# Editing a minibinder against a Pneumocystis protein

The target was a ribosomal protein/NADH dehydrogenase domain-containing protein from Pneumocystis, or possibly one domain of it: MGRYVLPKHIKELRFHLCQISEESKNTRLFIRKAYPILKKNNPYIPVLIREALGVSPMLWVRYEYGKEENLSLEGLSVKECKERVNSLLFGT

The starting design was an 85-residue minibinder: PPTFDSAEALVAYVDRLARANGIVLDGSDVDQRVSIRRRNAPTALRVVDEVHLLAFLREEIRLSPGRPRLYEIEIGDRVYPAELR

Backbone model:
């Protein structure tokens, strides 16, 4: 997750994950690194971390007018999480 | 349980509880163990900063208007009930 300011049409990010599972470990590590950068560069856009036992890791993006998209983070390395999330958020 | 009339009041309460446990909700430590769950909900919100908590609670009010909302706030091993009217 670089030093990018999110595009204006993105209104909220939500991560869903299991707080303890090995399946979500790389997602938790990615979030640990990415959250401070997202907060610093986008202080007024909510970045929510929703936790439940046994859930597969996902990122949900909410756009203008109530539209949403999702991205599965299951099975991804920290590097892959960064690449996929950047592609979703910035179109790269 | 303590009862609050606004999302802002509940955020202030969570902040007070966190500070009493040595935790600052400014987004600096994403690994802090502060969470809030609506009773009977399958997921909890990890509370990392107050702005994101406020946004969460405002959406809860929008989706469930006119009904009391019962929450459990977990900090470390402690659980604190709260009601948002």
């Amino acid at each position: 997750m670089g030093r990018y300011v999110l595009p204006k049409h993105i209104k909220e990010l939500r991560f869903h994950l299991c707080q303890i599972s090995e399946e979500s470990k790389n997602t938790r590590l990615f979030i640990r690194k990415a959250y401070p950068i997202l907060k610093k560069n986008n202080p007024y856009i909510p970045v929510l971390i929703r936790e439940a036992l046994g859930v597969s890791p996902m990122l949900w993006v909410r756009y203008e007018y109530g539209k949403e998209e999702n991205l599965s983070l299951e099975g991804l390395s920290v590097k892959e999480c960064k690449e996929r999330v950047n592609s979703l958020l910035f179109g790269t | 349980p303590p009862t609050f009339d606004s999302a802002e009041a509940l955020v202030a309460y969570v902040d007070r509880l966190a500070r009493a446990n040595g935790i600052v909700l400014d987004g600096s430590d994403v690994d802090q163990r502060v969470s809030i769950r609506r009773r009977n909900a399958p997921t909890a919100l990890r509370v990392v900063d107050e702005v994101h908590l406020l946004a969460f609670l405002r959406e809860e009010i929008r989706l469930s208007p006119g009904r009391p909302r019962l929450y459990e706030i977990e900090i470390g091993d402690r659980v604190y009930p709260a009601e948002l009217r």

The site on the target combined a helix bearing R32, Y35 and K39, a loop from P43 to P46, and a strand from V47 to A52. The binder paired its second strand with that strand, reached the target helix with loops, and set its second helix against target P46 and L48.

All structures and binding effects here were computed, not measured, and may be mistaken. Each design was made from, and compared with, the best so far, called the reference.

## Between the target's helix and strand

The first design combined D49E, in a binder loop, with H52D, in the second helix, and predicted affinity rose sharply. Binder H52 had hydrogen-bonded to target Y35 and the backbone of I45 and V47. Aspartate kept the Y35 and V47 bonds, gave up contact with I45 and P46, and added a salt bridge to target K39. Binder E49 retained its own bridge to K39 but lost a hydrogen bond to Y35. A second carboxylate near the lysine plausibly helped, although this comparison could not separate the edits. Both entered the reference.

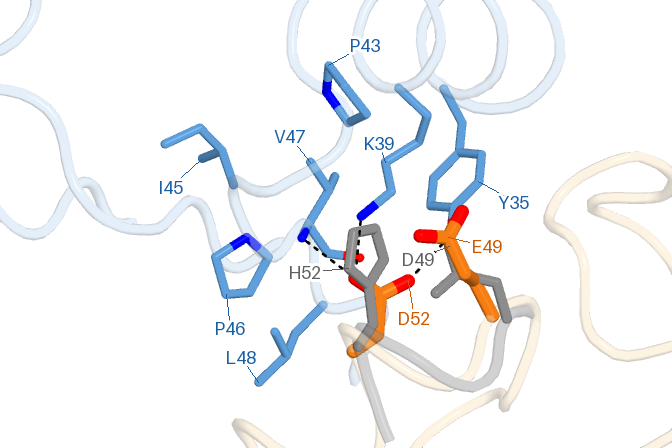
Binder H52D and D49E near target Y35, K39 and V47, with old side chains gray, new ones orange and target residues blue. Dashes in these pictures mark polar contacts in a single prediction; the text counts only contacts that most of the models share.

Pairing L45I, in the binder's second strand, with D52M was disfavored by the calculation. Isoleucine still touched target R50 but no longer L48. Methionine lay against L48 with none of aspartate's polar bonds to target Y35, K39 and V47. Either loss could have outweighed a new contact between binder V51 and target Y44.

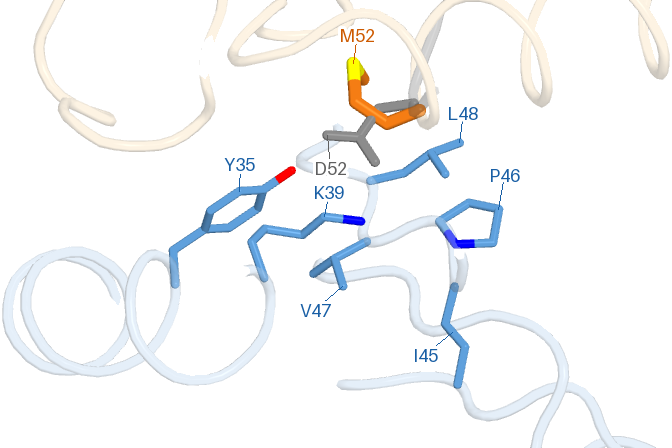
Binder D52M beside target Y35, K39, V47 and L48.

With L45V and D52N at the same binder positions, predicted affinity fell steeply. Valine also lost target L48. Asparagine, similar in shape to aspartate but neutral, preserved the hydrogen bonds to target Y35 and V47 without the K39 salt bridge. This suggested that charge mattered, though the shorter strand residue may have shared the blame.

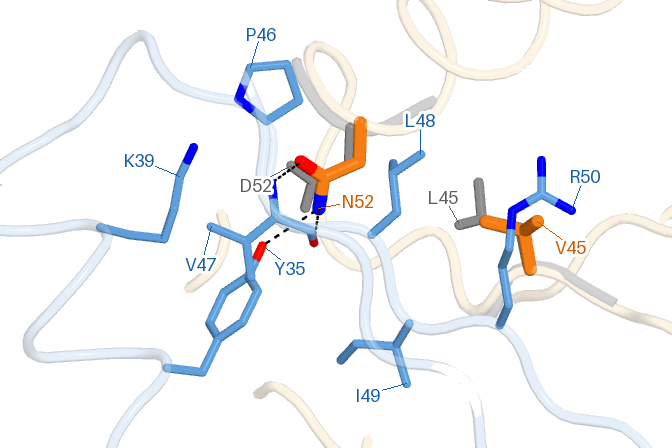
Binder D52N and L45V with target Y35, K39, L48 and R50.

## The paired strands and their surroundings

The next design carried D31A in a binder loop and R46S in the second strand, and the calculation strongly disfavored it. Alanine gave up the salt bridge to target R32 and hardly reached that residue. Serine maintained the backbone pairing with target I49, but offered target E51 a hydrogen bond where arginine had made a salt bridge. Both charge pairs vanished together, so their separate costs remained unknown.

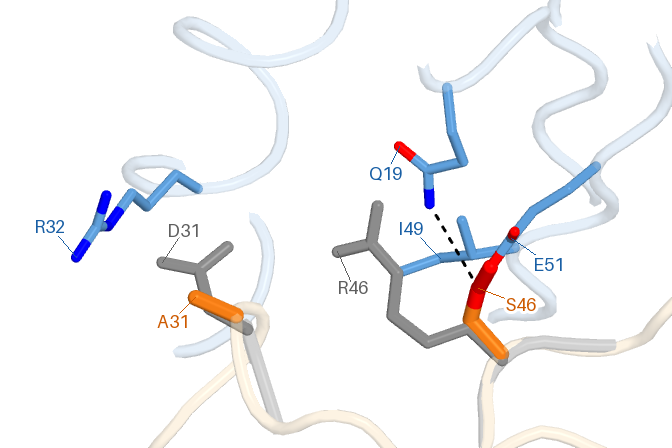
Binder R46S and D31A with target R32, I49 and E51.

D52Y, made alone in the binder helix, brought a large fall in predicted affinity. Tyrosine rested against target K39, P46 and L48 and hydrogen-bonded to K39, but the salt bridge and the bonds to Y35 and V47 were gone. Binder L45 and A55 also lost their respective contacts with target L48 and P46. The ring probably fitted poorly where a compact carboxylate had satisfied several polar partners.

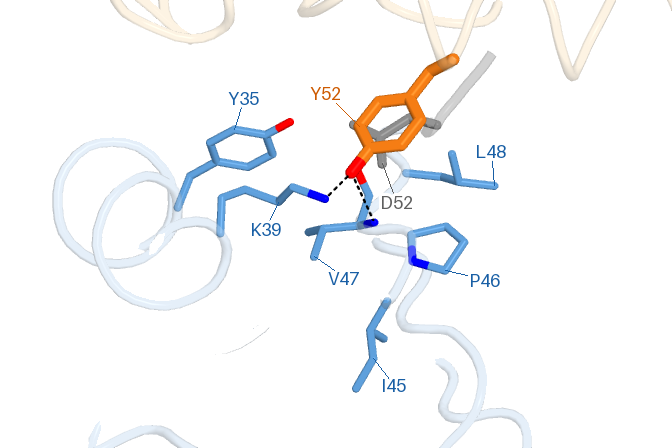
Binder D52Y among target Y35, K39, P46 and L48.

When the binder's L45I was combined with F56A in the second helix, predicted affinity again dropped sharply. Isoleucine lost target L48 as before, perhaps because branching near the backbone changed its reach. Binder F56 had leaned on target R50, whereas alanine touched L48 instead. Binder E59 also came near the like-charged target E12. Lost packing and repulsion could both have contributed.

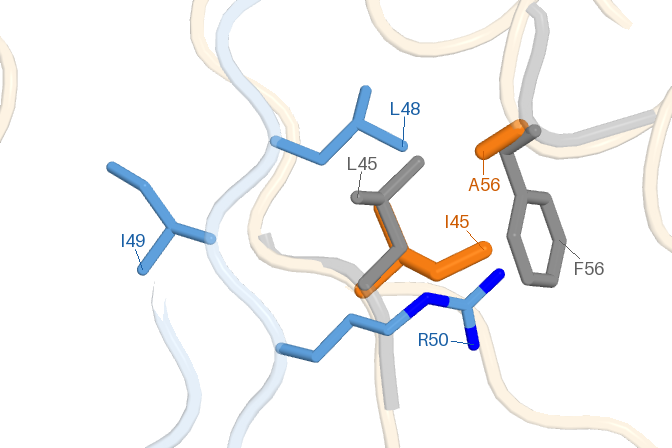
Binder L45I and F56A near target L48, I49 and R50.

A design joining the binder loop edit T43K to D52Y was heavily disfavored by the calculation. Threonine had touched target A52; lysine lay against target H16 and R50, with a backbone hydrogen bond to R50. Tyrosine bonded to the backbone of target I45 this time, but again lacked the K39 salt bridge. Packing between binder D31 and target R32, and between binder A55 and target P46, disappeared. Since D52Y had been costly alone, little could be concluded about lysine.

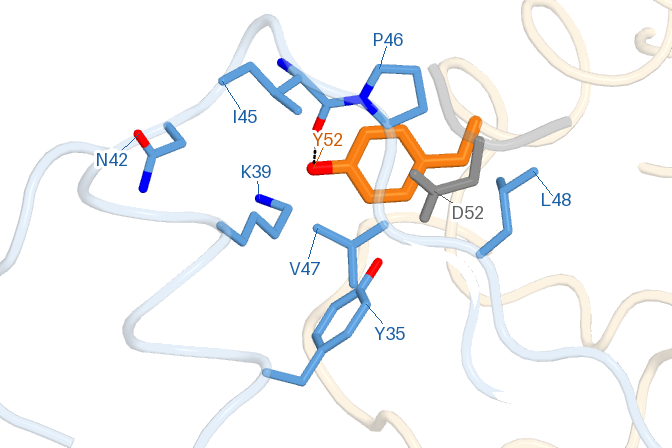
Binder D52Y with target Y35, K39, I45, P46 and V47.

## Loops facing the target helix

The binder loop edit D31E left predicted affinity about level. Glutamate reproduced aspartate's packing and salt bridge with target R32, suggesting that the flexible arginine could accommodate either length of acid. The reference kept D31.

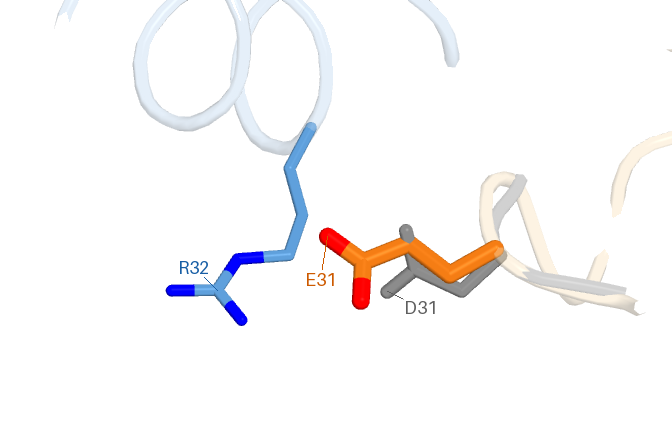
Binder D31E beside target R32.

E49D, which restored the binder's original loop residue, was favored by the calculation. Both acids lay against target K39 and formed a salt bridge with it, so the contacts did not explain the gain. Possibly the shorter side chain had less freedom to lose on binding. The new reference carried D49 together with D52.

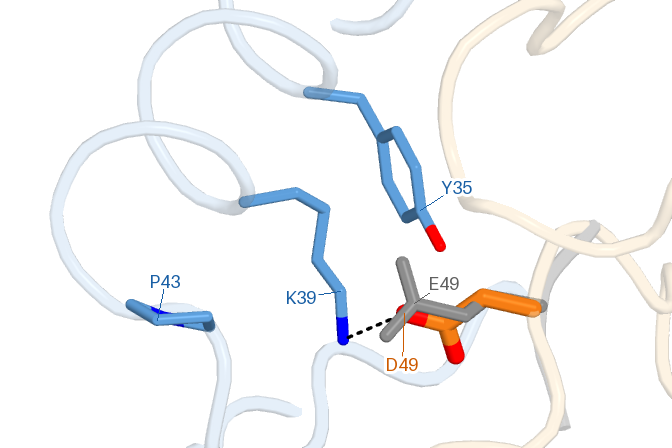
Binder E49D near target Y35, K39 and P43.

Predicted affinity hardly moved with G27S in a binder loop. Glycine had only grazed target Y35, while serine reached target K39. That added contact apparently offered little, and the edit was not retained.

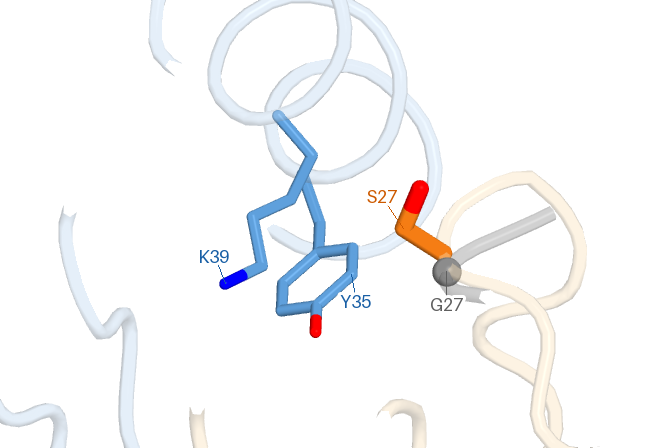
Binder G27S near target Y35 and K39.

## Across the target's strand, loop and helix

A44Q and L45H, neighbors in the binder's second strand, together lowered predicted affinity. Glutamine kept the backbone pairing with target E51 and added packing and another hydrogen bond there. Histidine retained leucine's contacts with target L48 and R50 and bonded to the backbone of I49. Elsewhere, binder E59 lost a salt bridge to target R62. That loss, or the cost of stripping water from polar side chains, may have outweighed the new bonds.

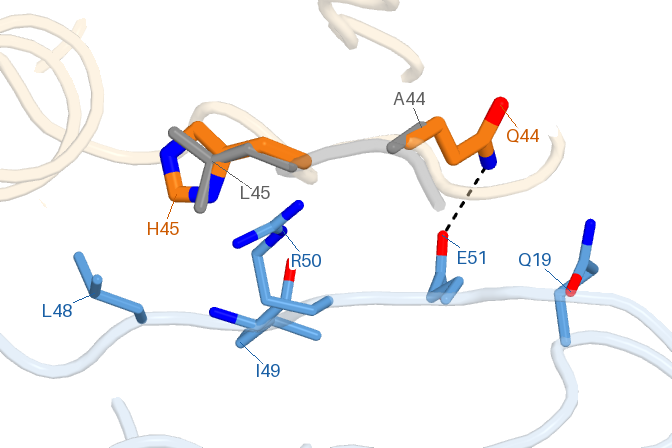
Binder A44Q and L45H along target L48, I49, R50 and E51.

The calculation strongly disfavored the binder's G27K combined with A55L in the second helix. Lysine settled against target Y35 and K39, and leucine touched target P46 as alanine had. Binder T43 gained hydrogen bonds to target R50, and binder D52 traded packing against target L48 for K39. However, binder D49 lost its K39 salt bridge and binder V51 left P46. A positive charge beside K39 or crowding near P46 could have been responsible.

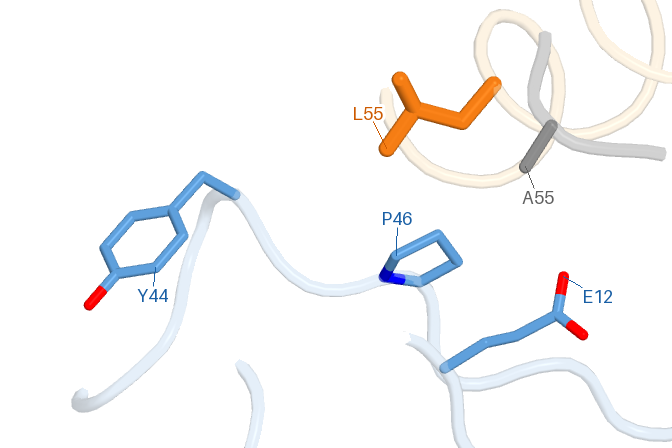
Binder A55L near target E12, Y44 and P46.

With D49Q alone in the binder loop, predicted affinity fell. The neutral amide only brushed target Y35 and K39, where aspartate had made a salt bridge to the lysine. Binder V30 gained contact with target P36, but binder V51 lost target P46 and binder E59 lost its bridge to target R62. Taken with E49D, this suggested that both charge and short length suited position 49.

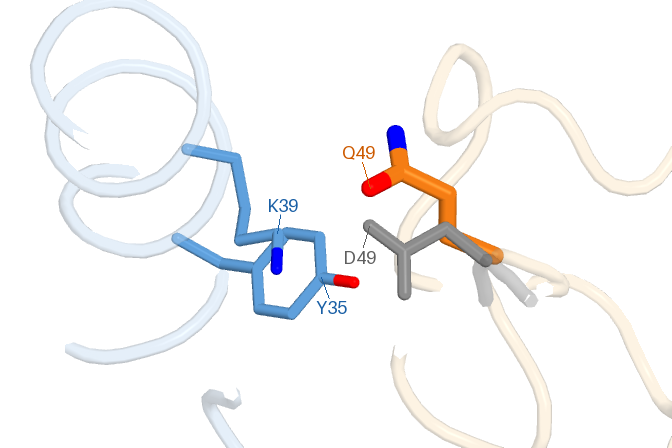
Binder D49Q beside target Y35 and K39.

## The rim of the site

T43V, just before the binder's second strand, made no appreciable difference to predicted affinity. Threonine touched target R50 in this reference, and the similarly sized valine touched both R50 and A52. The hydroxyl appeared dispensable, but the reference stayed unchanged.

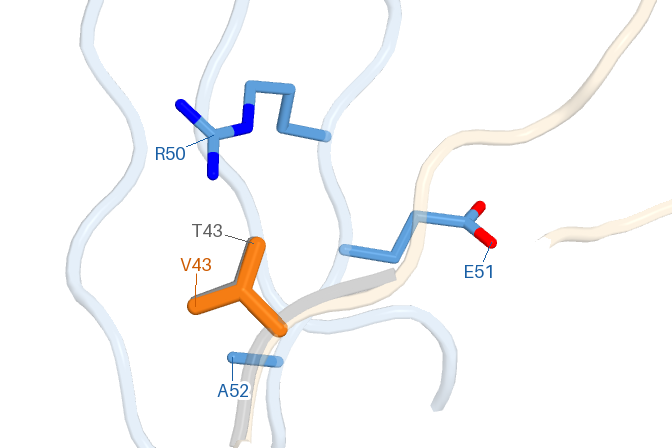
Binder T43V beside target R50, E51 and A52.

The calculation was largely indifferent to the binder loop edit V30L. Leucine kept valine's contacts with target R32 and Y35 and extended to target I31, while binder D31 stopped packing against R32. Gain and loss may have balanced, and V30 remained.

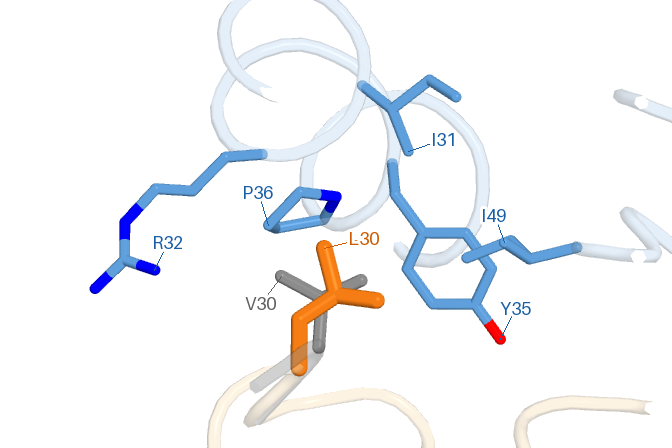
Binder V30L against target I31, R32 and Y35.

After G27T in the same binder loop, predicted affinity held roughly steady. Like serine, threonine reached target K39, which glycine had not, and binder D31 lost its packing with target R32. Small neutral side chains seemed tolerated here without being useful, and the reference kept glycine.

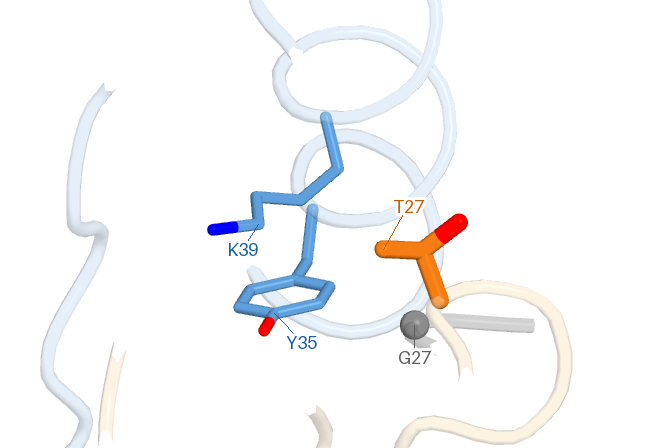
Binder G27T near target Y35 and K39.

V51A, in the binder's second helix, was disfavored by the calculation. Valine had nestled against target Y44 and P46, whereas alanine made no consistent contact. Binder D49 also lost its bridge to target K39 and binder F56 left target R50, although binder V30 and D52 picked up target P36 and P46, respectively. Valine's nonpolar bulk probably helped seat the helix against the target loop.

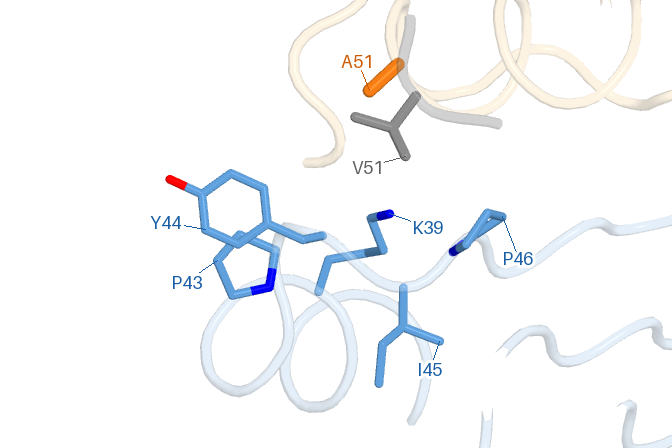
Binder V51A near target K39, Y44 and P46.

## The interface as a whole

The best design overall was the reference produced by E49D: PPTFDSAEALVAYVDRLARANGIVLDGSDVDQRVSIRRRNAPTALRVVDEVDLLAFLREEIRLSPGRPRLYEIEIGDRVYPAELR

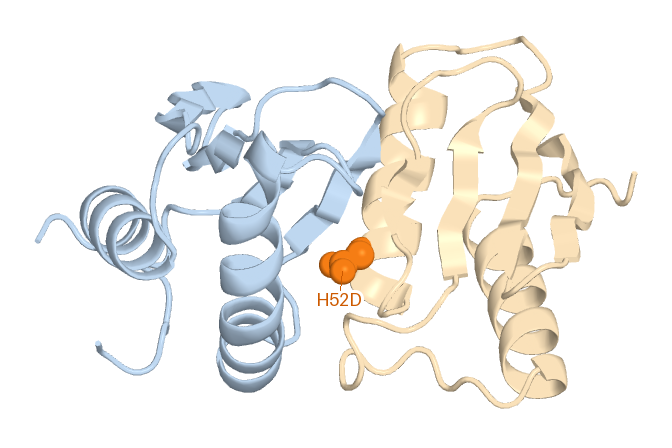
The whole final complex, with the target pale blue, the binder pale orange and the side chain differing from the start shown as orange spheres.

Because position 49 had reverted, this design differed from the start only by H52D. That edit alone therefore accounted for its much higher predicted affinity.

The predictions favored a binder that met target K39 with short acidic side chains at positions 49 and 52, the latter also hydrogen-bonding to target Y35 and the V47 backbone. They favored designs that kept an acid of either length at binder position 31 for target R32, and arginine at 46 for target E51, although these charges were only removed together. Binder positions 44 and 46 supplied the backbone pairing. Nonpolar support came from binder V51 against target Y44 and P46 and, on the less direct evidence of paired edits, from leucine at 45, a small residue at 55 and phenylalanine at 56.

Modest edits at binder positions 27, 30 and 43 made little predicted difference. The calculation argued against neutralizing the acids around target K39, putting tyrosine at binder position 52 or trimming binder V51, and it did not reward extra contacts that came at the expense of existing salt bridges.